The starting design was a 113-residue nanobody modelled against a Rossmann fold nucleotide-binding protein-like protein from Caldivirga. It sat side-on, with CDR2 and part of the framework along a helix near the target's C-terminus and CDR3 reaching over a neighbouring strand and loops. Every structure and outcome described here was computed, and none was measured.

Target sequence: MQVAIAAHSGEYRDEHVKAVKDVIDGLTQCKPTILLGGYWGLMRVVADEAISRGLRVVLILPIENENIEAPKDAVIVRTGMEFRERSVVLVRSSDSLIAIGGAVGTIMEALLAYAMGKPTIVLKGTGFPTDRLELAFPDYVDDRRTSRILYVTNPREAGKLACISSGIQVKEQG

Starting nanobody: QVQLQESGGGLVQAGGSLRLSCAASGNVSSIRNTGWYRQAPGKEREFVAAINRSGSAVYADSVKGRFTISRDNAKNTVYLQMNSLKPEDTAVYYCASNLPTYWGQGTQVTVSS

In silico complex, binder last:
């Protein structure tokens, strides 16, 4: 089972670190492989917590940052792609996606997961622009209804839900 | 298309038990998981429990140890056994499948003190 975690690439607060720890705690029940787009910002917090819990981490790196120093236990995938193209590989490779909070890049990854028919879980109450997704798209993003975005306030429950969401496949129509 | 029909809601005294049922119809072979959510007046809908095809189950912390989710594949039905009910469990309970792509209409559970 492979879970993509979309997380903010910039500044974050202590409450975001706690949310990450709680998401990973919920994920320990199924011990998934964690897919990340990089090792910076909140993504670094996710990678470090996942590794500390014995989870496998795969970093799907864009060409802009393909030579970062990463933990010895992380698997490095150098895509040769720019940031946005790399996000497609990240999301396509996953069985489900959790957006812990972020801005346009995190929003794009959530929408990619939706469009690909993958289970998509978005954490609310983060203070990031991803909090506005539910206002715009409370159930479905478009009429194709390729998936549904699940909005969650409790980070541990986000992890638990990802553990049981694997194997859901909705035909993409667009 | 999948249709979900909840039943088994009602009024019960605190400490009592109730069993909710969620019967699925339509393209039931497409169902990978089924779960229960609840919404109390003035509150957001919250996760309660879910079960996947393999029988693995997850529970919200607030109900773990009191609620049990199970499935009967022959009847395409998922059950939520709710024991040791508390007034705070009062809500409309919704069945949902595929996290969630499909929703039922909801069934009222009221726990009196």
């Amino acid at each position: 089972m492979q879970v993509a975690i979309a997380a903010h690439s910039g500044e974050y607060r202590d409450e975001h670190v706690k949310a990450v720890k709680d998401v990973i705690d919920g994920l320990t029940q199924c011990k998934p492989t964690i897919l990340l787009g990089g090792y910076w910002g909140l993504m670094r917090v996710v990678a470090d917590e996942a590794i500390s819990r014995g989870l496998r981490v795969v970093l799907i790196l864009p060409i802009e940052n393909e030579n970062i120093e990463a933990p010895k236990d992380a698997v490095i995938v150098r895509t040769g792609m720019e940031f946005r193209e790399r996000s497609v590989v990240l999301v396509r490779s996953s069985d489900s996606l959790i957006a812990i909070g972020g801005a346009v890049g995190t929003i794009m990854e959530a929408l990619l997961a939706y469009a690909m028919g993958k289970p998509t879980i978005v954490l609310k109450g983060t203070g990031f622009p991803t909090d506005r997704l539910e206002l715009a798209f409370p159930d479905y993003v478009d009429d194709r209804r390729t998936s549904r975005i699940l909005y969650v306030t409790n980070p541990r429950e986000a992890g638990k839900l990802a553990c049981i969401s694997s194997g859901i496949q909705v035909k993409e129509q667009g | 298309q999948v249709q979900l029909q909840e039943s088994g809601g009602g009024l019960v005294q605190a400490g009592g038990s109730l069993r909710l049922s969620c019967a699925a119809s339509g393209n039931v072979s497409s169902i990978r998981n089924t779960g229960w959510y609840r919404q109390a007046p003035g509150k957001e809908r919250e996760f309660v429990a879910a079960i996947n095809r393999s029988g693995s189950a997850v529970y919200a912390d607030s109900v773990k140890g009191r609620f049990t989710i199970s499935r009967d594949n022959a009847k395409n039905t998922v059950y939520l056994q709710m024991n040791s009910l508390k007034p705070e469990d009062t809500a409309v309970y919704y069945c949902a499948s595929n996290l969630p792509t499909y929703w039922g209409q909801g069934t009222q559970v009221t726990v009196s003190s």

Residues are numbered sequentially along each chain, without an antibody scheme. The binder's Phe47, Ala50, Val58 and Leu99 covered the target helix from Glu157 to Ser165, while its Tyr37 and Pro100 rested on target Leu150 in the strand. Salt bridges joined binder Asp61 to target Arg156 and Lys160, and binder Glu44 to target Lys124. This design was the first reference, the running best on which each variant was built. Swaps always name binder residues.

Val58→Phe + Tyr59→Gln + Asn98→Tyr scored below the reference. In CDR2, Val58 had lain against target Lys160 and Ile164, and the backbone of Tyr59 had hydrogen-bonded to that lysine, whereas Asn98 in CDR3 had no steady partner. The variant could not be placed reliably, so no single swap can be blamed.

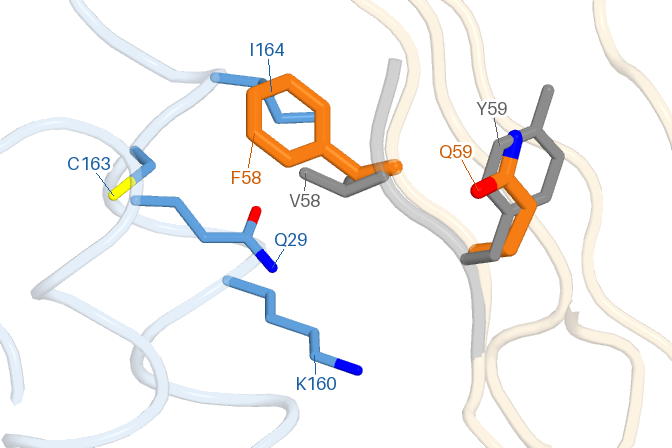
Val58→Phe + Tyr59→Gln overlaid on the reference pose, with old side chains gray, new ones orange and target Gln29, Lys160, Cys163 and Ile164 blue. Each close-up shows one of several predicted models, with close polar atoms joined by dashes; only those that persist from model to model count as bonds in the text.

Tyr59→Phe scored about level with the reference and was not kept. The hydrogen bond to target Lys160 survived, as expected for a bond made by the binder's backbone, and the tyrosine hydroxyl appeared dispensable.

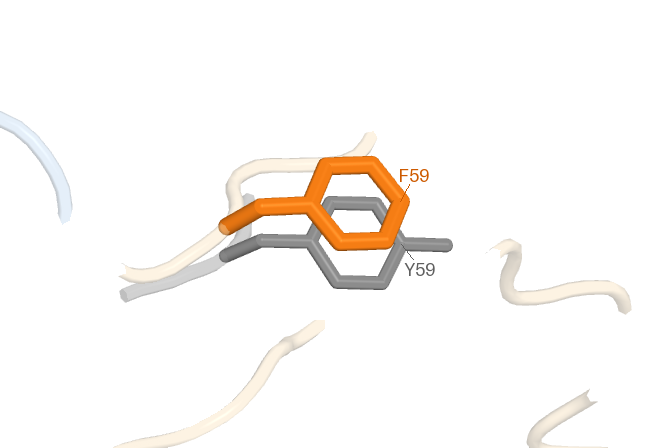
Tyr59→Phe in close-up.

For Ala50→Ile + Asn98→Met + Leu99→Ile, the predicted effect was negative. Ala50 in CDR2 had fitted against target Ile164, and Leu99 in CDR3 against target Leu161 and Ser165. Branching near the backbone may suit these spots poorly, but no dependable pose emerged to show it.

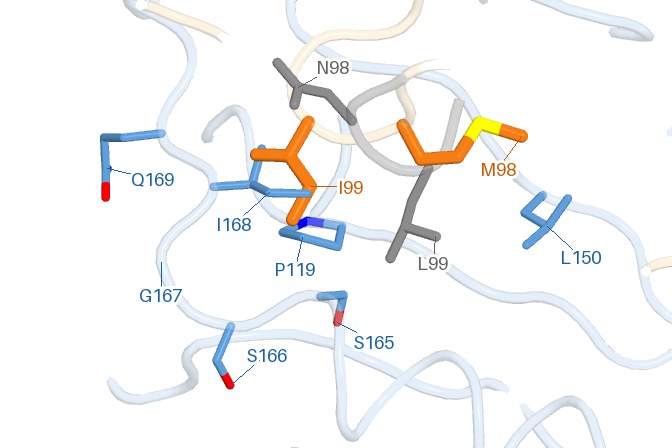
Leu99→Ile + Asn98→Met overlaid on the reference pose, near target Pro119, Leu150, Ser165 and Ile168.

Arg32→Asn + Asn33→Trp + Val58→Trp scored below the reference. The two CDR1 residues had only grazed the target, around Ile164, Ser165 and Ile168. Tryptophan may have been too bulky for the place Val58 held on the helix, though the variant's placement was too uncertain to tell.

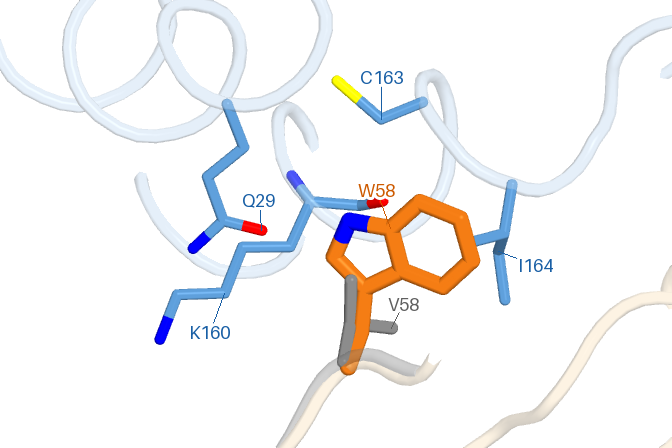
Val58→Trp overlaid on the reference pose, beside target Gln29, Lys160, Cys163 and Ile164.

Thr101→Trp, in CDR3, had a negative predicted effect. The threonine had used its backbone to hydrogen-bond to target Tyr140. With tryptophan the complex had no trustworthy arrangement, and the contacts do not explain why.

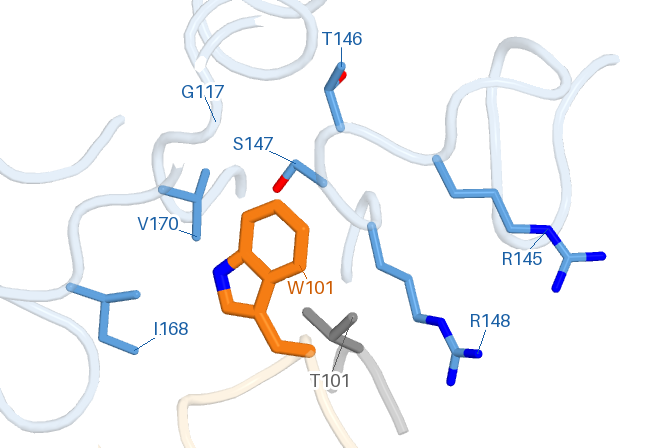
Thr101→Trp with target Arg145, Ser147, Arg148 and Val170.

With Leu99→Lys, the design scored below the reference. Leucine had offered a nonpolar surface to target Leu161 and Ser165, and the variant found no clear seat. A likely reason is the cost of burying a charge at a largely hydrophobic contact.

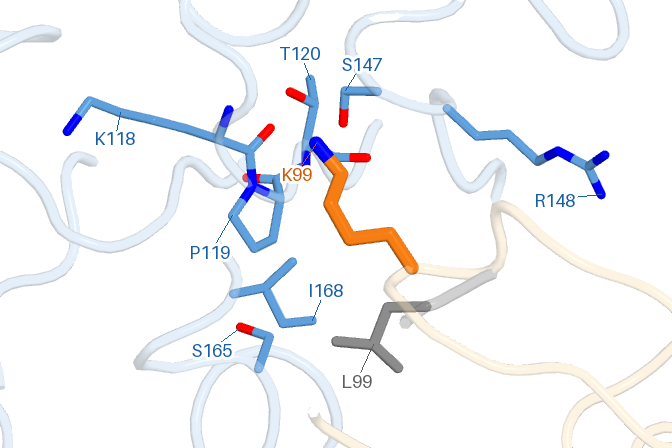
Leu99→Lys overlaid on the reference pose, among target Lys118, Pro119, Arg148 and Ser165.

The predicted effect of Val58→Ile was negative. Adding just one carbon to the side chain facing target Lys160 and Ile164 left the pose in doubt, which suggests there was little spare room against the helix.

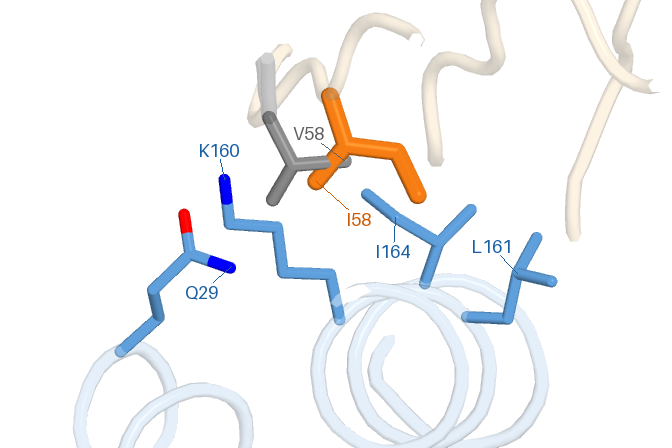
Val58→Ile beside target Lys160, Leu161 and Ile164.

Thr34→Met + Ala57→Pro + Pro100→Glu scored below the reference. Of the original residues, only Pro100 had a steady contact, with target Leu150. A carboxylate beside that leucine or a proline constraining CDR2 could each be costly, but without a reliable pose both remain guesses.

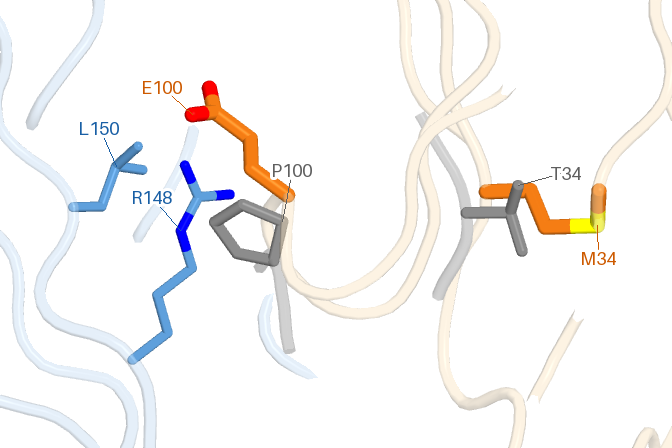
Pro100→Glu + Thr34→Met with target Arg148 and Leu150.

Arg32→Gln + Asn52→Leu + Val58→Thr gave a negative predicted effect. Arg32 and Asn52 had brushed target Ile168 and Ile164 respectively, and the variant had no settled position. Threonine would bring a hydroxyl into valine's nonpolar contact with the helix, although its share of the loss was not isolated.

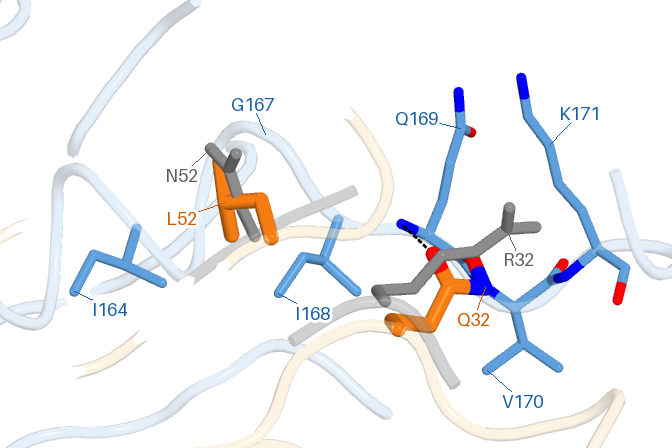
Arg32→Gln + Asn52→Leu near target Ile164, Ile168 and Val170.

Ser56→Leu, in CDR2, scored above the reference and was carried forward. Serine had hardly reached target Ile164, whereas leucine lay against target Cys163, plausibly extending the hydrophobic cover of the helix. Binder Asn52 also settled onto Ile164. The gain came even though binder Pro100 and Trp103 lost their packing against target Leu150 and Arg148.

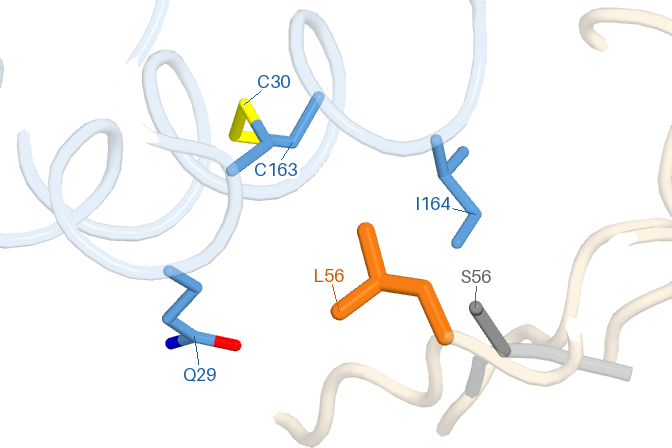
Ser56→Leu with target Gln29, Cys30, Cys163 and Ile164.

Asn33→Ile scored below this new reference. The asparagine had by now formed a hydrogen bond to the backbone of target Ile164. Isoleucine traded it for packing on target Ile164, Ser165 and Ile168, and binder Leu56 came away from target Cys163. The added nonpolar contact apparently did not repay those losses.

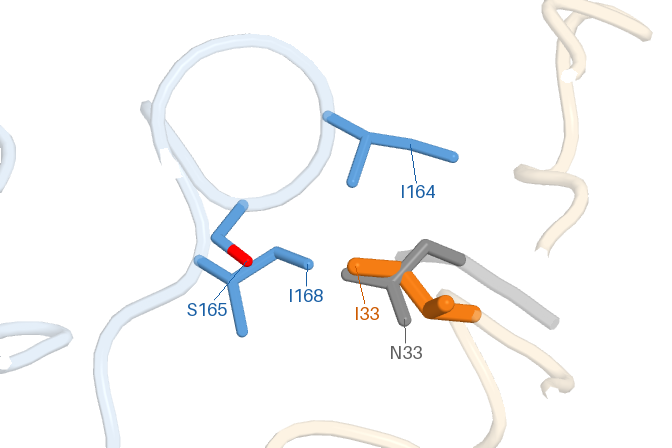
Asn33→Ile beside target Ile164, Ser165 and Ile168.

For Leu99→Ala, the predicted effect was negative. In the reference, leucine reached both target Leu150 and Ser165, while alanine only skimmed target Ser165 and Ile168. A methyl group was probably too small to fill the space between strand and helix.

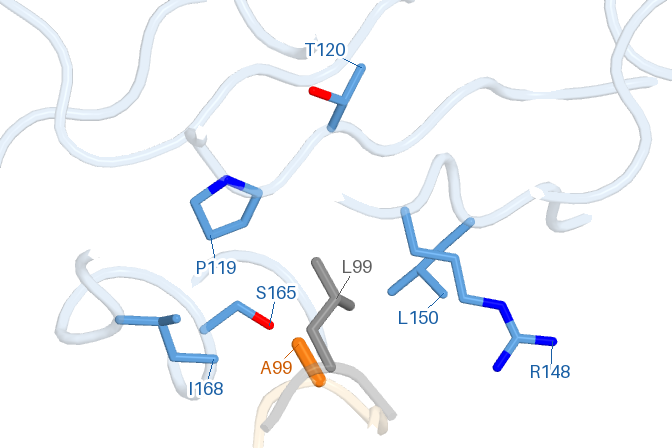
Leu99→Ala among target Pro119, Leu150, Ser165 and Ile168.

Asn33→Asp scored above the reference and was kept alongside Leu56. Aspartate rested against target Ile164 without the hydrogen bond that asparagine had made to its backbone. The contacts do not explain the gain, but they suggest that this bond was not essential, so its loss alone is unlikely to account for the isoleucine result.

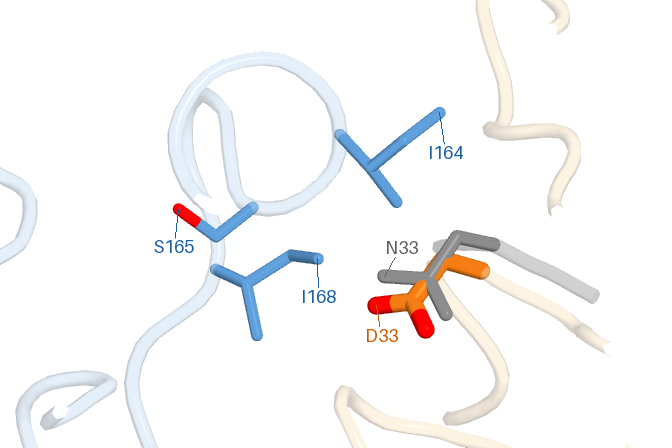
Asn33→Asp beside target Ile164, Ser165 and Ile168.

Val28→Ile + Pro100→Thr + Thr101→Tyr scored far above the reference, and all three swaps were carried forward. Thr101 had been only lightly in touch with target Tyr140 and Arg148. Tyrosine packed against target Tyr140, Ser147 and Glu172 and hydrogen-bonded to the backbone of target Arg145, a good match for a ring with a polar tip.

Thr100 kept a backbone hydrogen bond to target Arg148 but gave up proline's contact with target Leu150. Binder Leu99 picked up that leucine while leaving target Pro119, and binder Leu56 gained target Ile164. Position 28 in CDR1 had no steady contact before or after. The tyrosine's contacts offer a plausible explanation, but the gain belongs to the three swaps together.

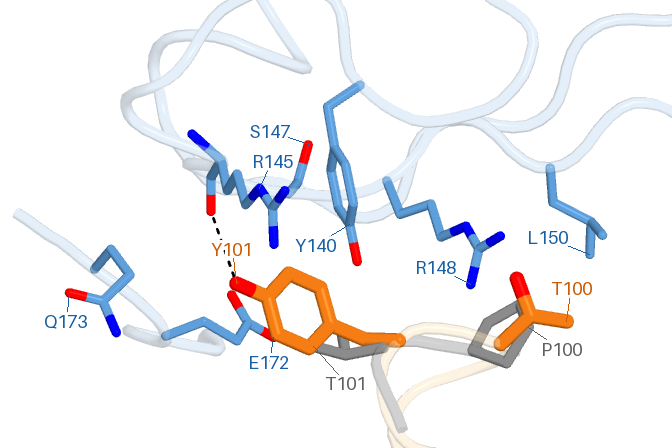
Thr101→Tyr + Pro100→Thr with target Tyr140, Arg145, Ser147, Arg148, Leu150 and Glu172.

The predicted effect of Tyr101→Trp was negative. Tryptophan still lay on target Tyr140 and Ser147 and also leaned on Arg145 and Arg148, but the hydrogen bond to the Arg145 backbone and the contact with target Glu172 were gone. Binder Leu99 also lost touch with target Ile121. Since tryptophan had fallen short of threonine too, aromatic bulk alone seems not to satisfy this site.

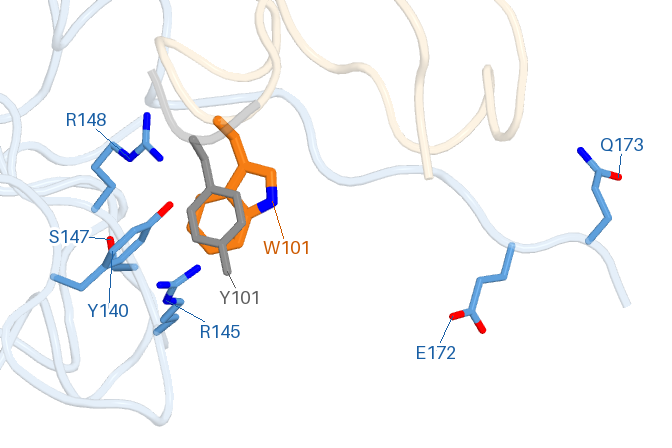
Tyr101→Trp with target Tyr140, Arg145, Ser147, Arg148 and Glu172.

Asn52→Asp + Leu56→Tyr + Ala57→Ser, all in CDR2, scored below the reference. Tyrosine kept leucine's contacts with target Cys163 and Ile164 and added packing and a hydrogen bond with target Gln29, while position 57 stayed marginal. However, Asn52 had both packed on Ile164 and hydrogen-bonded to its backbone, and aspartate made only glancing contact. Aspartate lacks the amide's hydrogen-bond donor, which may explain the loss, though the swaps were not tested apart.

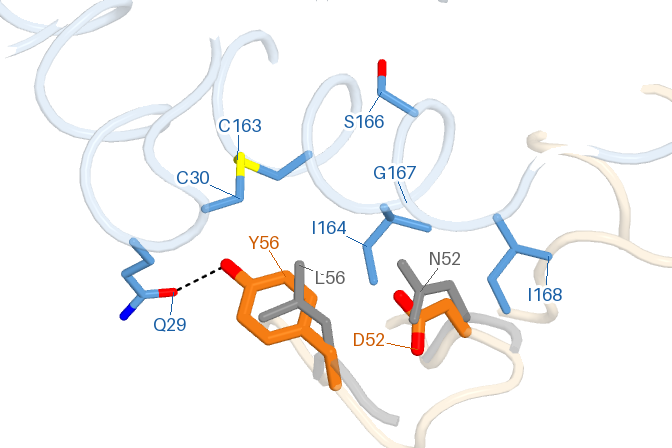
Leu56→Tyr + Asn52→Asp near target Gln29, Cys163, Ile164 and Ile168.

The best design overall carried Val28→Ile + Asn33→Asp + Ser56→Leu + Pro100→Thr + Thr101→Tyr. It scored far above the start, and its interface was predicted with confidence.

Final nanobody: QVQLQESGGGLVQAGGSLRLSCAASGNISSIRDTGWYRQAPGKEREFVAAINRSGLAVYADSVKGRFTISRDNAKNTVYLQMNSLKPEDTAVYYCASNLTYYWGQGTQVTVSS

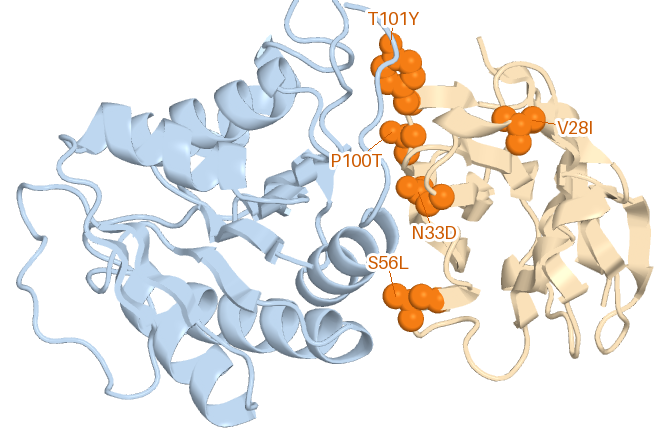
The whole final complex, with the target pale blue, the binder pale orange and the side chains that differ from the start as orange spheres.

Against this target, the predictions favor a binder that covers the helix around target Ile164 with closely fitting side chains. In the binder, that means a small Ala50, a compact Val58, a nonpolar Leu56 reaching target Cys163, and Phe47 on target Glu157 and Leu161. At the end of the helix, binder Asn52 and Arg32 hydrogen-bond to the target backbone, and aspartate is preferred at position 33. Binder Asp61 and Glu44 supply acidic partners for the target's Arg156, Lys160 and Lys124. In CDR3, the predictions favor Leu99 bridging the target's helix and strands, and Thr100 with Tyr101 (introduced together with Ile28) engaging the target loops around Tyr140 and Arg148. Binder position 59 acts through its backbone and tolerates phenylalanine.

The predictions argue against lysine or alanine at binder position 99, tryptophan at 101, and isoleucine at 33 or 58. Every other replacement of Val58, and both replacements of Asn52, also scored below the reference, though only in combination with other swaps.